Nanobody mutations against a bacterial BamD-like protein

The target is an outer membrane lipoprotein BamD-like domain-containing protein: MRRTIDSTGGLAAAMLLFVTLSAAGCTGDKPKELLETAEFEERQMNLPHAKQLYEELVRQYPTSPEANTARARLAKLNRD

The starting nanobody, numbered sequentially along its chain, is: EVQLVESGGGLVQAGGSLRLSCVASGITGTIKLRAWYRQPPGNERDWVATILDSIIVYADSVKGRFTVSRDNAKNTLYLQMNSLEPEDTATYYCWDEENNIWGQGTLVTVSS

Backbone model:
Amino acid sequence: MRRTIDSTGGLAAAMLLFVTLSAAGCTGDKPKELLETAEFEERQMNLPHAKQLYEELVRQYPTSPEANTARARLAKLNRD
Amino acid sequence: EVQLVESGGGLVQAGGSLRLSCVASGITGTIKLRAWYRQPPGNERDWVATILDSIIVYADSVKGRFTVSRDNAKNTLYLQMNSLEPEDTATYYCWDEENNIWGQGTLVTVSS
């Protein structure tokens, strides 16, 4: 079976390490972290990425208080 | 002391309408972000609508039936609920982001 052209060496090992490290540390504040990151990206005018992060926040944490900000920001960005 | 007080709940027949009010007291400064939530009996709290400045966003299940409005002079947020269905039965809460406070809730019961 052919594999993709992507190497499993450096990138795969780094992604595995990130997955194992992050699984332990972020359970309490994920909606807040997503919101802060999305707001940072929006301030940097990285609007496609900011919208993606707001959409992820709403999708994964739809009842969280932070999702309210994300919904409002998305509505504003989609009008522009 | 900042408080939110919901009112306007009650018993209504399916297809009917109610208007809920959320009065804020003790707030100093501009109120930017508010939301309506609801908690059906025996279930988790669910998001209903968000208002930020002039932007209003609705949950899909209530879009077209519910309308949020605001009276800034009275520091009051409204939820106009039309075409009510039994599935809308819940305790309705308003929430203020800046102070991270909830009201006590107002019960809406929609009978078939």
């Amino acid at each position: 079976m052919r594999r993709t052209i992507d190497s499993t060496g450096g990138l795969a090992a780094a992604m595995l390490l990130f997955v194992t490290l992050s699984a332990a540390g972020c359970t309490g504040d994920k909606p807040k972290e997503l919101l802060e990151t999305a707001e940072f990206e929006e301030r940097q005018m990285n609007l496609p990425h900011a919208k993606q992060l707001y959409e992820e926040l709403v999708r994964q944490y739809p009842t969280s208080p932070e999702a309210n900000t994300a919904r409002a920001r998305l509505a504003k960005l989609n009008r522009d | 002391e900042v408080q939110l007080v919901e009112s306007g709940g009650g018993l209504v027949q399916a297809g009917g309408s109610l208007r809920l009010s959320c009065v804020a007291s003790g707030i100093t400064g501009t109120i930017k972000l508010r939301a309506w939530y609801r908690q059906p009996p025996g279930n988790e709290r669910d998001w209903v609508a968000t208002i930020l400045d002039s932007i209003i966003v609705y949950a899909d299940s209530v879009k077209g039936r519910f309308t949020v409005s605001r009276d800034n002079a009275k520091n009051t947020l409204y939820l106009q609920m039309n075409s009510l269905e039994p599935e809308d039965t819940a305790t309705y809460y308003c929430w203020d982001e800046e102070n991270n406070i909830w009201g006590q809730g107002t019960l809406v019961t929609v009978s078939s």

All structures and binding effects described here are computed predictions, and none has been measured.

1. What does I55K do to the starting design, our first reference? Binder I55, in CDR2, packs against target K76 and R79. Result: The mutation is predicted to impair binding. The complex cannot be modelled with confidence, so the new contacts are unknown. A lysine here probably meets repulsion from those positively charged target residues.

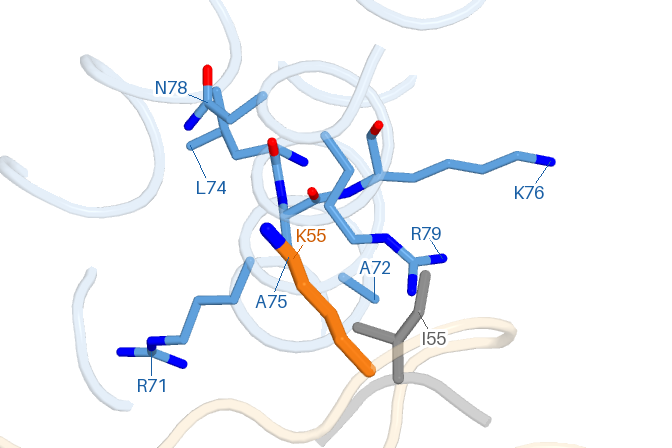
I55K overlaid on the reference pose near target K76 and R79, with the old side chain gray, the new one orange and target residues blue. Only one of the repeated predictions is pictured each time, with dashes for its possible hydrogen bonds; the text goes by what most predictions agree on, which may be fewer bonds.

2. How does L33I/L52K fare? Binder L33, in CDR1, lies against target N68 and T69, while L52, in CDR2, rests on A72. Result: Predicted binding is reduced, and no reliable pose emerges. Lysine may be unwelcome on a helix already rich in arginine and lysine, or isoleucine's branching may fit poorly at position 33. The effects cannot be separated.

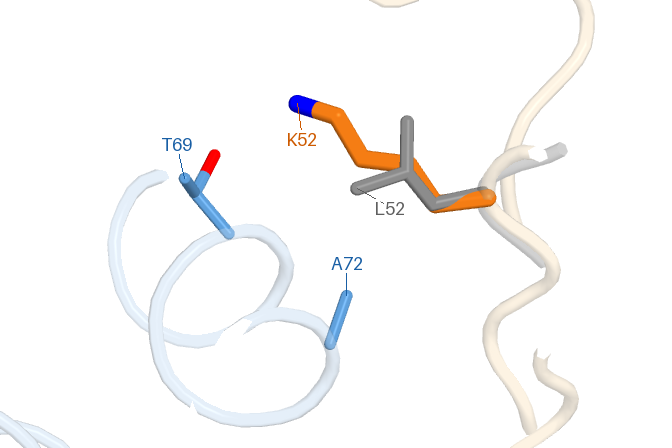
L52K overlaid on the reference pose, with target T69 and A72.

3. What happens with I55T, which puts a small polar residue where isoleucine meets target K76 and R79? Result: Predicted binding is essentially unchanged, although the pose is uncertain. Threonine keeps isoleucine's branching and adds no charge, which may be why it is tolerated better than lysine. The reference stays the same.

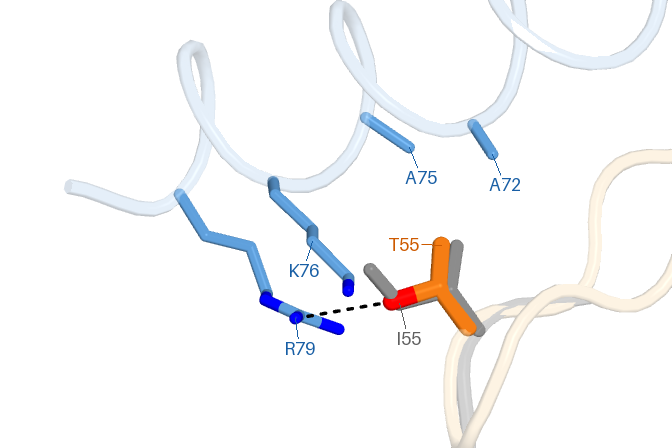
I55T, with target A72, A75, K76 and R79.

4. And I55V, which shortens the same side chain against target K76 and R79 by one carbon? Result: Computed binding stays about level. Valine still packs on K76 but loses R79, suggesting that this outer contact contributes little in the starting design. The mutation is not kept.

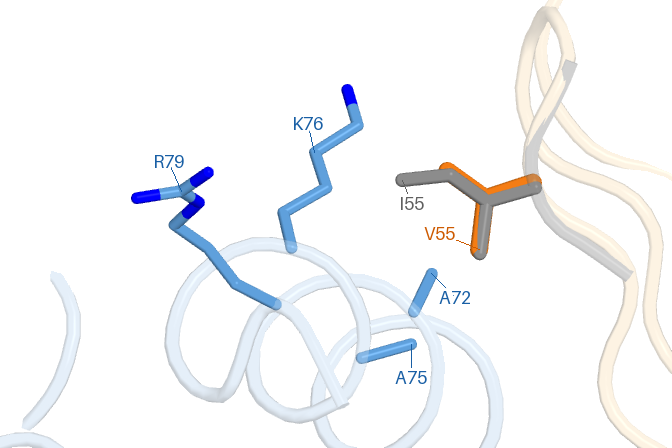
I55V, with target A72, A75, K76 and R79.

5. What is the effect of L52E/E97K? Binder L52 touches target A72, and E97, in CDR3, hydrogen-bonds to T69. Result: Predicted affinity rises sharply, and this design becomes the reference. E52 still packs on A72 and K97 still bonds to T69, so the contacts do not explain the gain. Glutamate plausibly suits the positively charged helix around A72, but neither mutation can be credited alone.

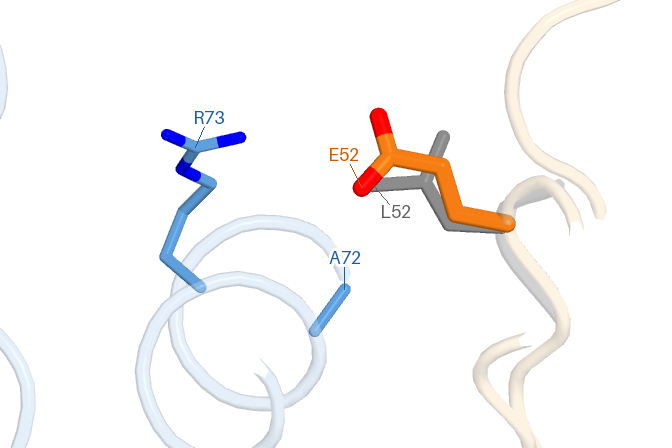
L52E, with target A72 and R73.

6. How does the reference respond to K97Q? Binder K97 forms a hydrogen bond with target T69. Result: Computed binding goes down steeply, and the binder can no longer be placed confidently. Glutamine can also donate hydrogen bonds, so that ability alone seems insufficient. Lysine's positive charge or longer reach probably matters.

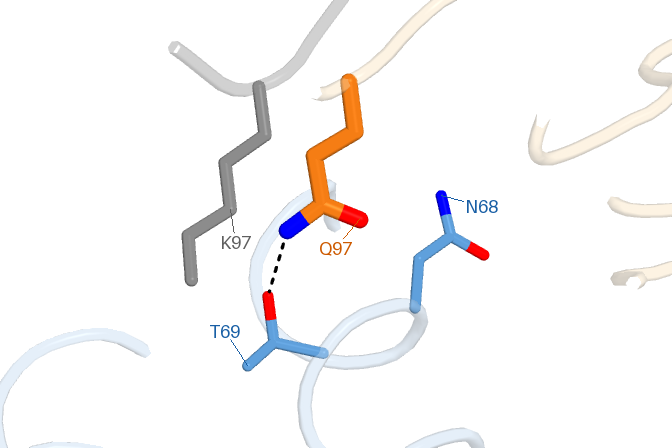
K97Q, with target N68 and T69.

7. What follows from I55V/W95Y? Binder I55 now packs on target K76, and W95, in CDR3, covers P65 and N68. Result: Predicted binding is greatly reduced, with no dependable pose. Since I55V was neutral in the starting design, suspicion falls on W95Y, though it is not tested alone. Tyrosine's smaller ring may cover the proline less well than tryptophan does.

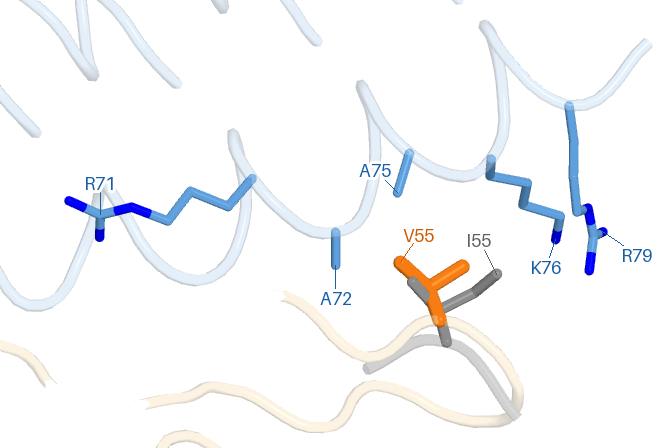
I55V overlaid on the reference pose, with target A75, K76 and R79.

8. What does I55K do now that the binder carries E52 and K97? The isoleucine being replaced rests on target K76. Result: The mutation is predicted to impair binding severely, and the pose is unresolved. Lysine has now been unfavorable here in both backgrounds, consistent with repulsion from the target's K76 and nearby arginines.

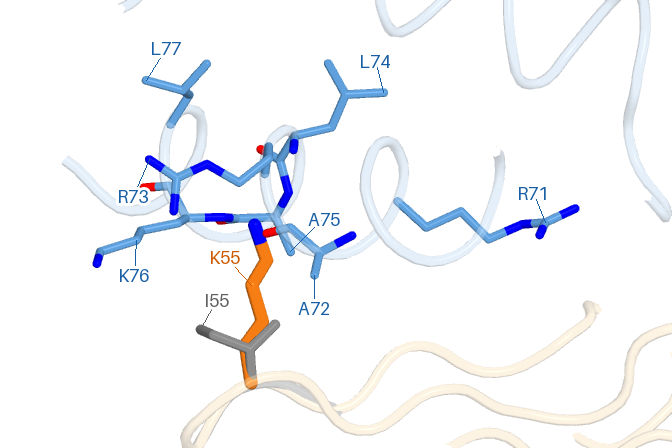
I55K overlaid on the reference pose, with target R71, A72, A75 and K76.

9. How does T50P/S54W perform? In the binder's CDR2, T50 both packs on and hydrogen-bonds to target N68, while S54 only grazes R79. Result: Predicted affinity falls a long way, and the model settles on no trustworthy arrangement. Proline lacks threonine's hydroxyl and could distort the strand, while tryptophan could crowd the loop. Either might account for the loss.

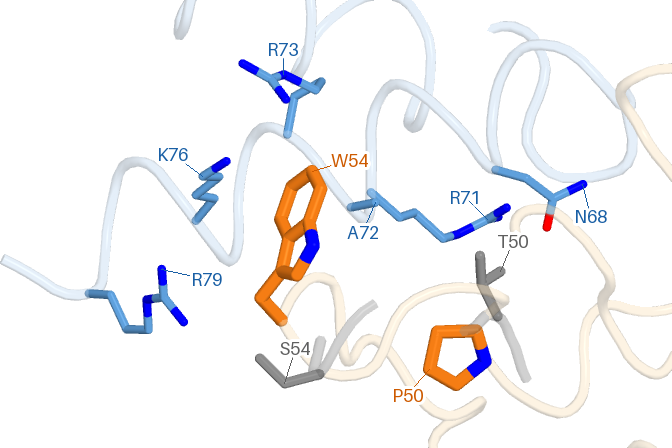
T50P/S54W overlaid on the reference pose, with target N68, K76 and R79.

10. What about T30P/S54D? Binder T30, in CDR1, has no lasting contact with the target, and S54 lightly brushes R79. Result: Predicted binding is greatly improved, making this the new reference. D54 forms a salt bridge with target R79, while P30 stays out of contact. The new charge pair is the likeliest explanation, although proline may also help by stiffening CDR1.

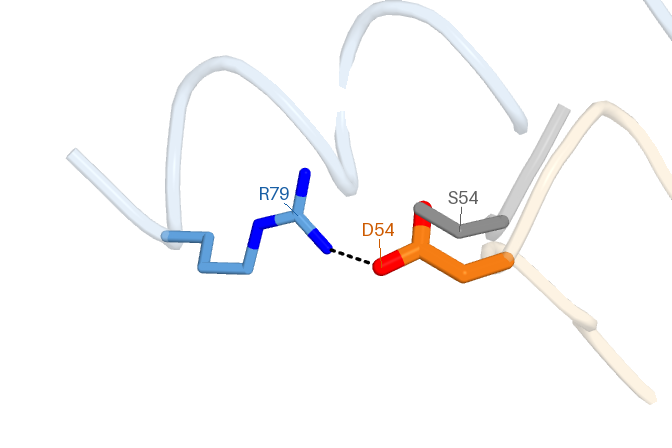
S54D, with target R79.

11. Where does L33S/E52R lead? Binder L33 packs against target N68, and E52 against A72. Result: Computed binding goes down heavily, and the new contacts cannot be read reliably. Serine offers much less packing surface than leucine, and arginine brings positive charge toward target R73 and K76. Both are plausible costs.

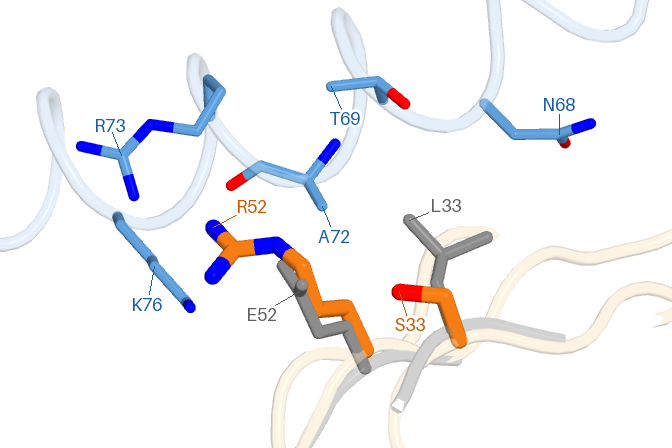
L33S/E52R overlaid on the reference pose, with target N68, A72, R73 and K76.

12. What changes with K97E/E98T? Binder K97 hydrogen-bonds to target T69, while its CDR3 neighbor E98 makes no consistent target contact. Result: Predicted affinity falls sharply. E97 retains a hydrogen bond to T69 and T98 remains out of contact, so the contacts give no explanation. Together with K97Q, this suggests that lysine supplies something beyond the bond, perhaps its charge, though E98T may share the blame.

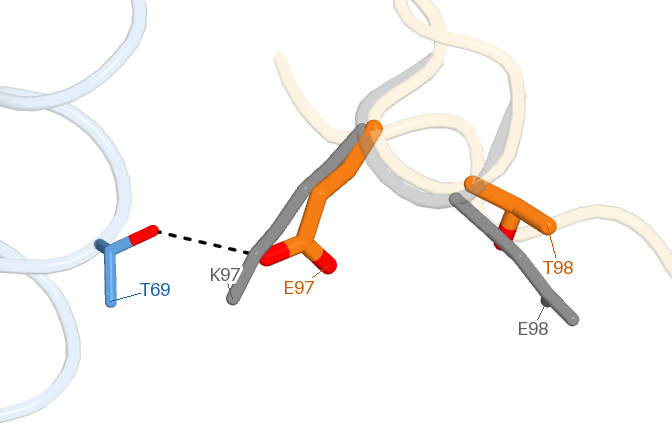
K97E/E98T, with target T69.

13. How does T50I/E52K compare with the reference? Binder T50 packs and hydrogen-bonds at target N68, and E52 sits on A72. Result: The pair is predicted to impair binding strongly, leaving the pose in doubt. Isoleucine cannot make threonine's side-chain hydrogen bond, and lysine reverses the charge facing a basic helix. Every design with a positive residue at 52 has lost predicted affinity, but each also carried another mutation.

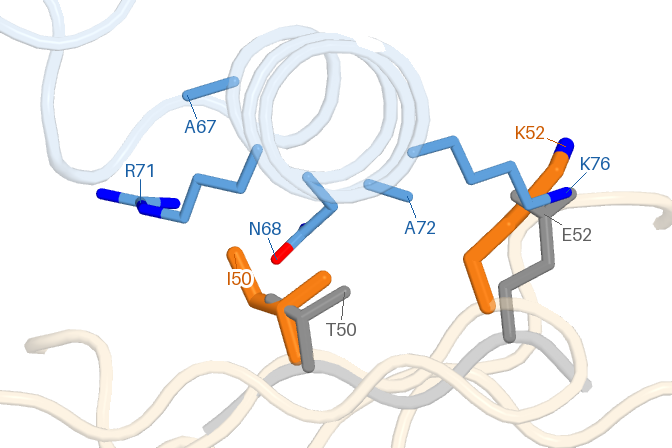
T50I/E52K overlaid on the reference pose, with target N68, A72 and K76.

14. What does D53W/W95R bring about? Binder D53, in CDR2, has no persistent target contact, whereas W95 packs on P65 and N68. Result: Predicted binding is much reduced, and the nanobody adopts a different pose. W53 packs on target K30 and E33 and hydrogen-bonds to E33, while R95 makes no steady contact. Losing the tryptophan at 95 may release the original site, and the new one at 53 may favor another surface.

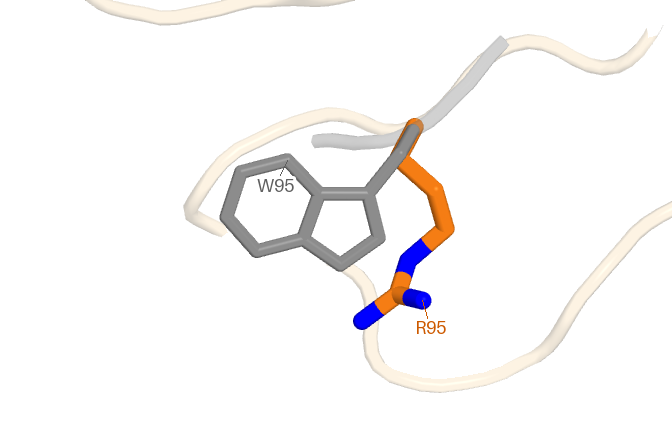
W95R, with the old binder overlaid on the new pose and no target residue close enough to draw.

15. What is the outcome of R34M? Binder R34, in CDR1, does not regularly touch the target. Result: Computed binding goes up, and the mutation is carried into the reference. M34 makes no regular contact either, so any explanation is indirect. Methionine may pack better within the nanobody, or removing a positive charge may ease the approach to a basic surface.

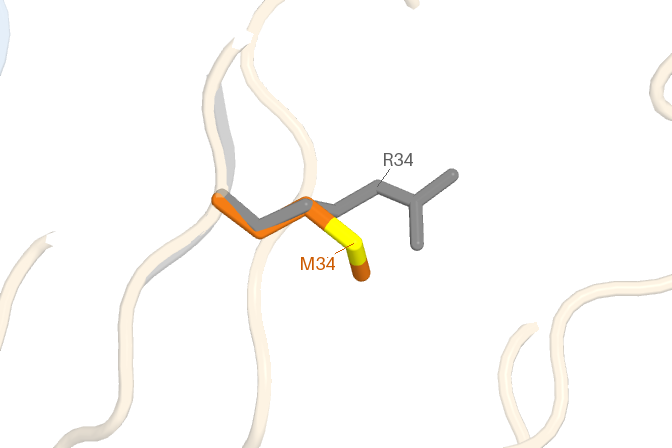
R34M, with no target residue close enough to draw.

16. How does I56T play out? Binder I56, in CDR2, lies between the contacting residues I55 and V57 but has no stable target contact itself. Result: Predicted binding is about the same, and the reference is retained. T56 also stays clear of the target, which probably explains why a polar residue of similar shape is tolerated.

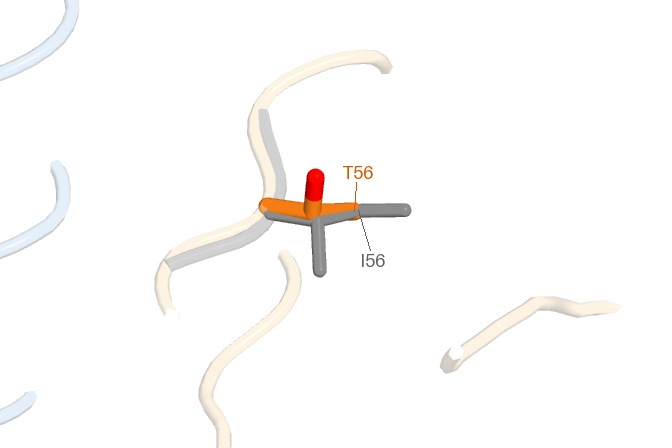
I56T, with no target residue close enough to draw.

17. What comes of V57Q/W95L? Binder V57, in CDR2, packs on target R71, and W95 on P65 and N68. Result: Predicted affinity falls steeply, and no convincing pose is found. Glutamine replaces a compact nonpolar contact with a flexible polar one, and leucine lacks tryptophan's broad ring. Either could weaken the packing.

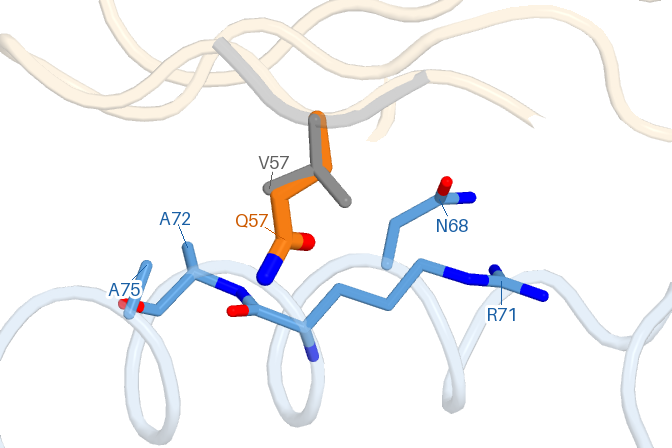
V57Q overlaid on the reference pose, with target N68, R71, A72 and A75.

The best design is the one from step 15, carrying T30P/R34M/L52E/S54D/E97K. It has a confidently modelled interface and is predicted to bind far better than the starting nanobody.

Its sequence is: EVQLVESGGGLVQAGGSLRLSCVASGITGPIKLMAWYRQPPGNERDWVATIEDDIIVYADSVKGRFTVSRDNAKNTLYLQMNSLEPEDTATYYCWDKENNIWGQGTLVTVSS

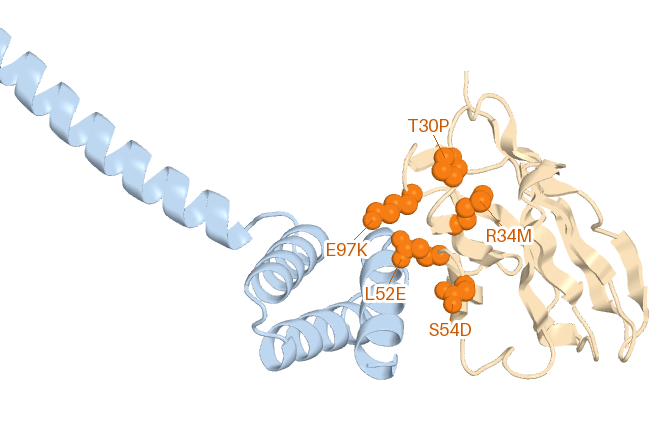
The final complex, with the target pale blue, the binder pale orange and side chains that differ from the start shown as orange spheres.

What does this target want from a binder? The predictions favor hydrogen bonding and close packing around target N68. In the final model, binder Y37 and W47 in the framework, along with T50, hydrogen-bond to N68, while L33, T50 and W95 pack against it. Y37 also bonds to the backbone of target T63 and S64, W95 covers P65, and W47 and V57 rest on R71. The framework pair was never mutated, and the evidence for keeping leucine at 33, threonine at 50, valine at 57 and tryptophan at 95 comes from paired mutations.

Farther along the target helix, the predictions favor an acidic CDR2. Binder E52 and D53 form salt bridges with target K76 in the final model, and D54 pairs with R79. Binder I55 packs on A75, K76 and R79, and smaller uncharged residues were tolerated there in the starting design. Opposite target T69, lysine is preferred at binder position 97, and away from the contacts, methionine is preferred to arginine at 34.

The predictions argue against lysine at 55, glutamine at 97 and, with less certainty, positive charge at 52, glutamate at 97, loss of the hydroxyl at 50 or replacement of the tryptophan at 95.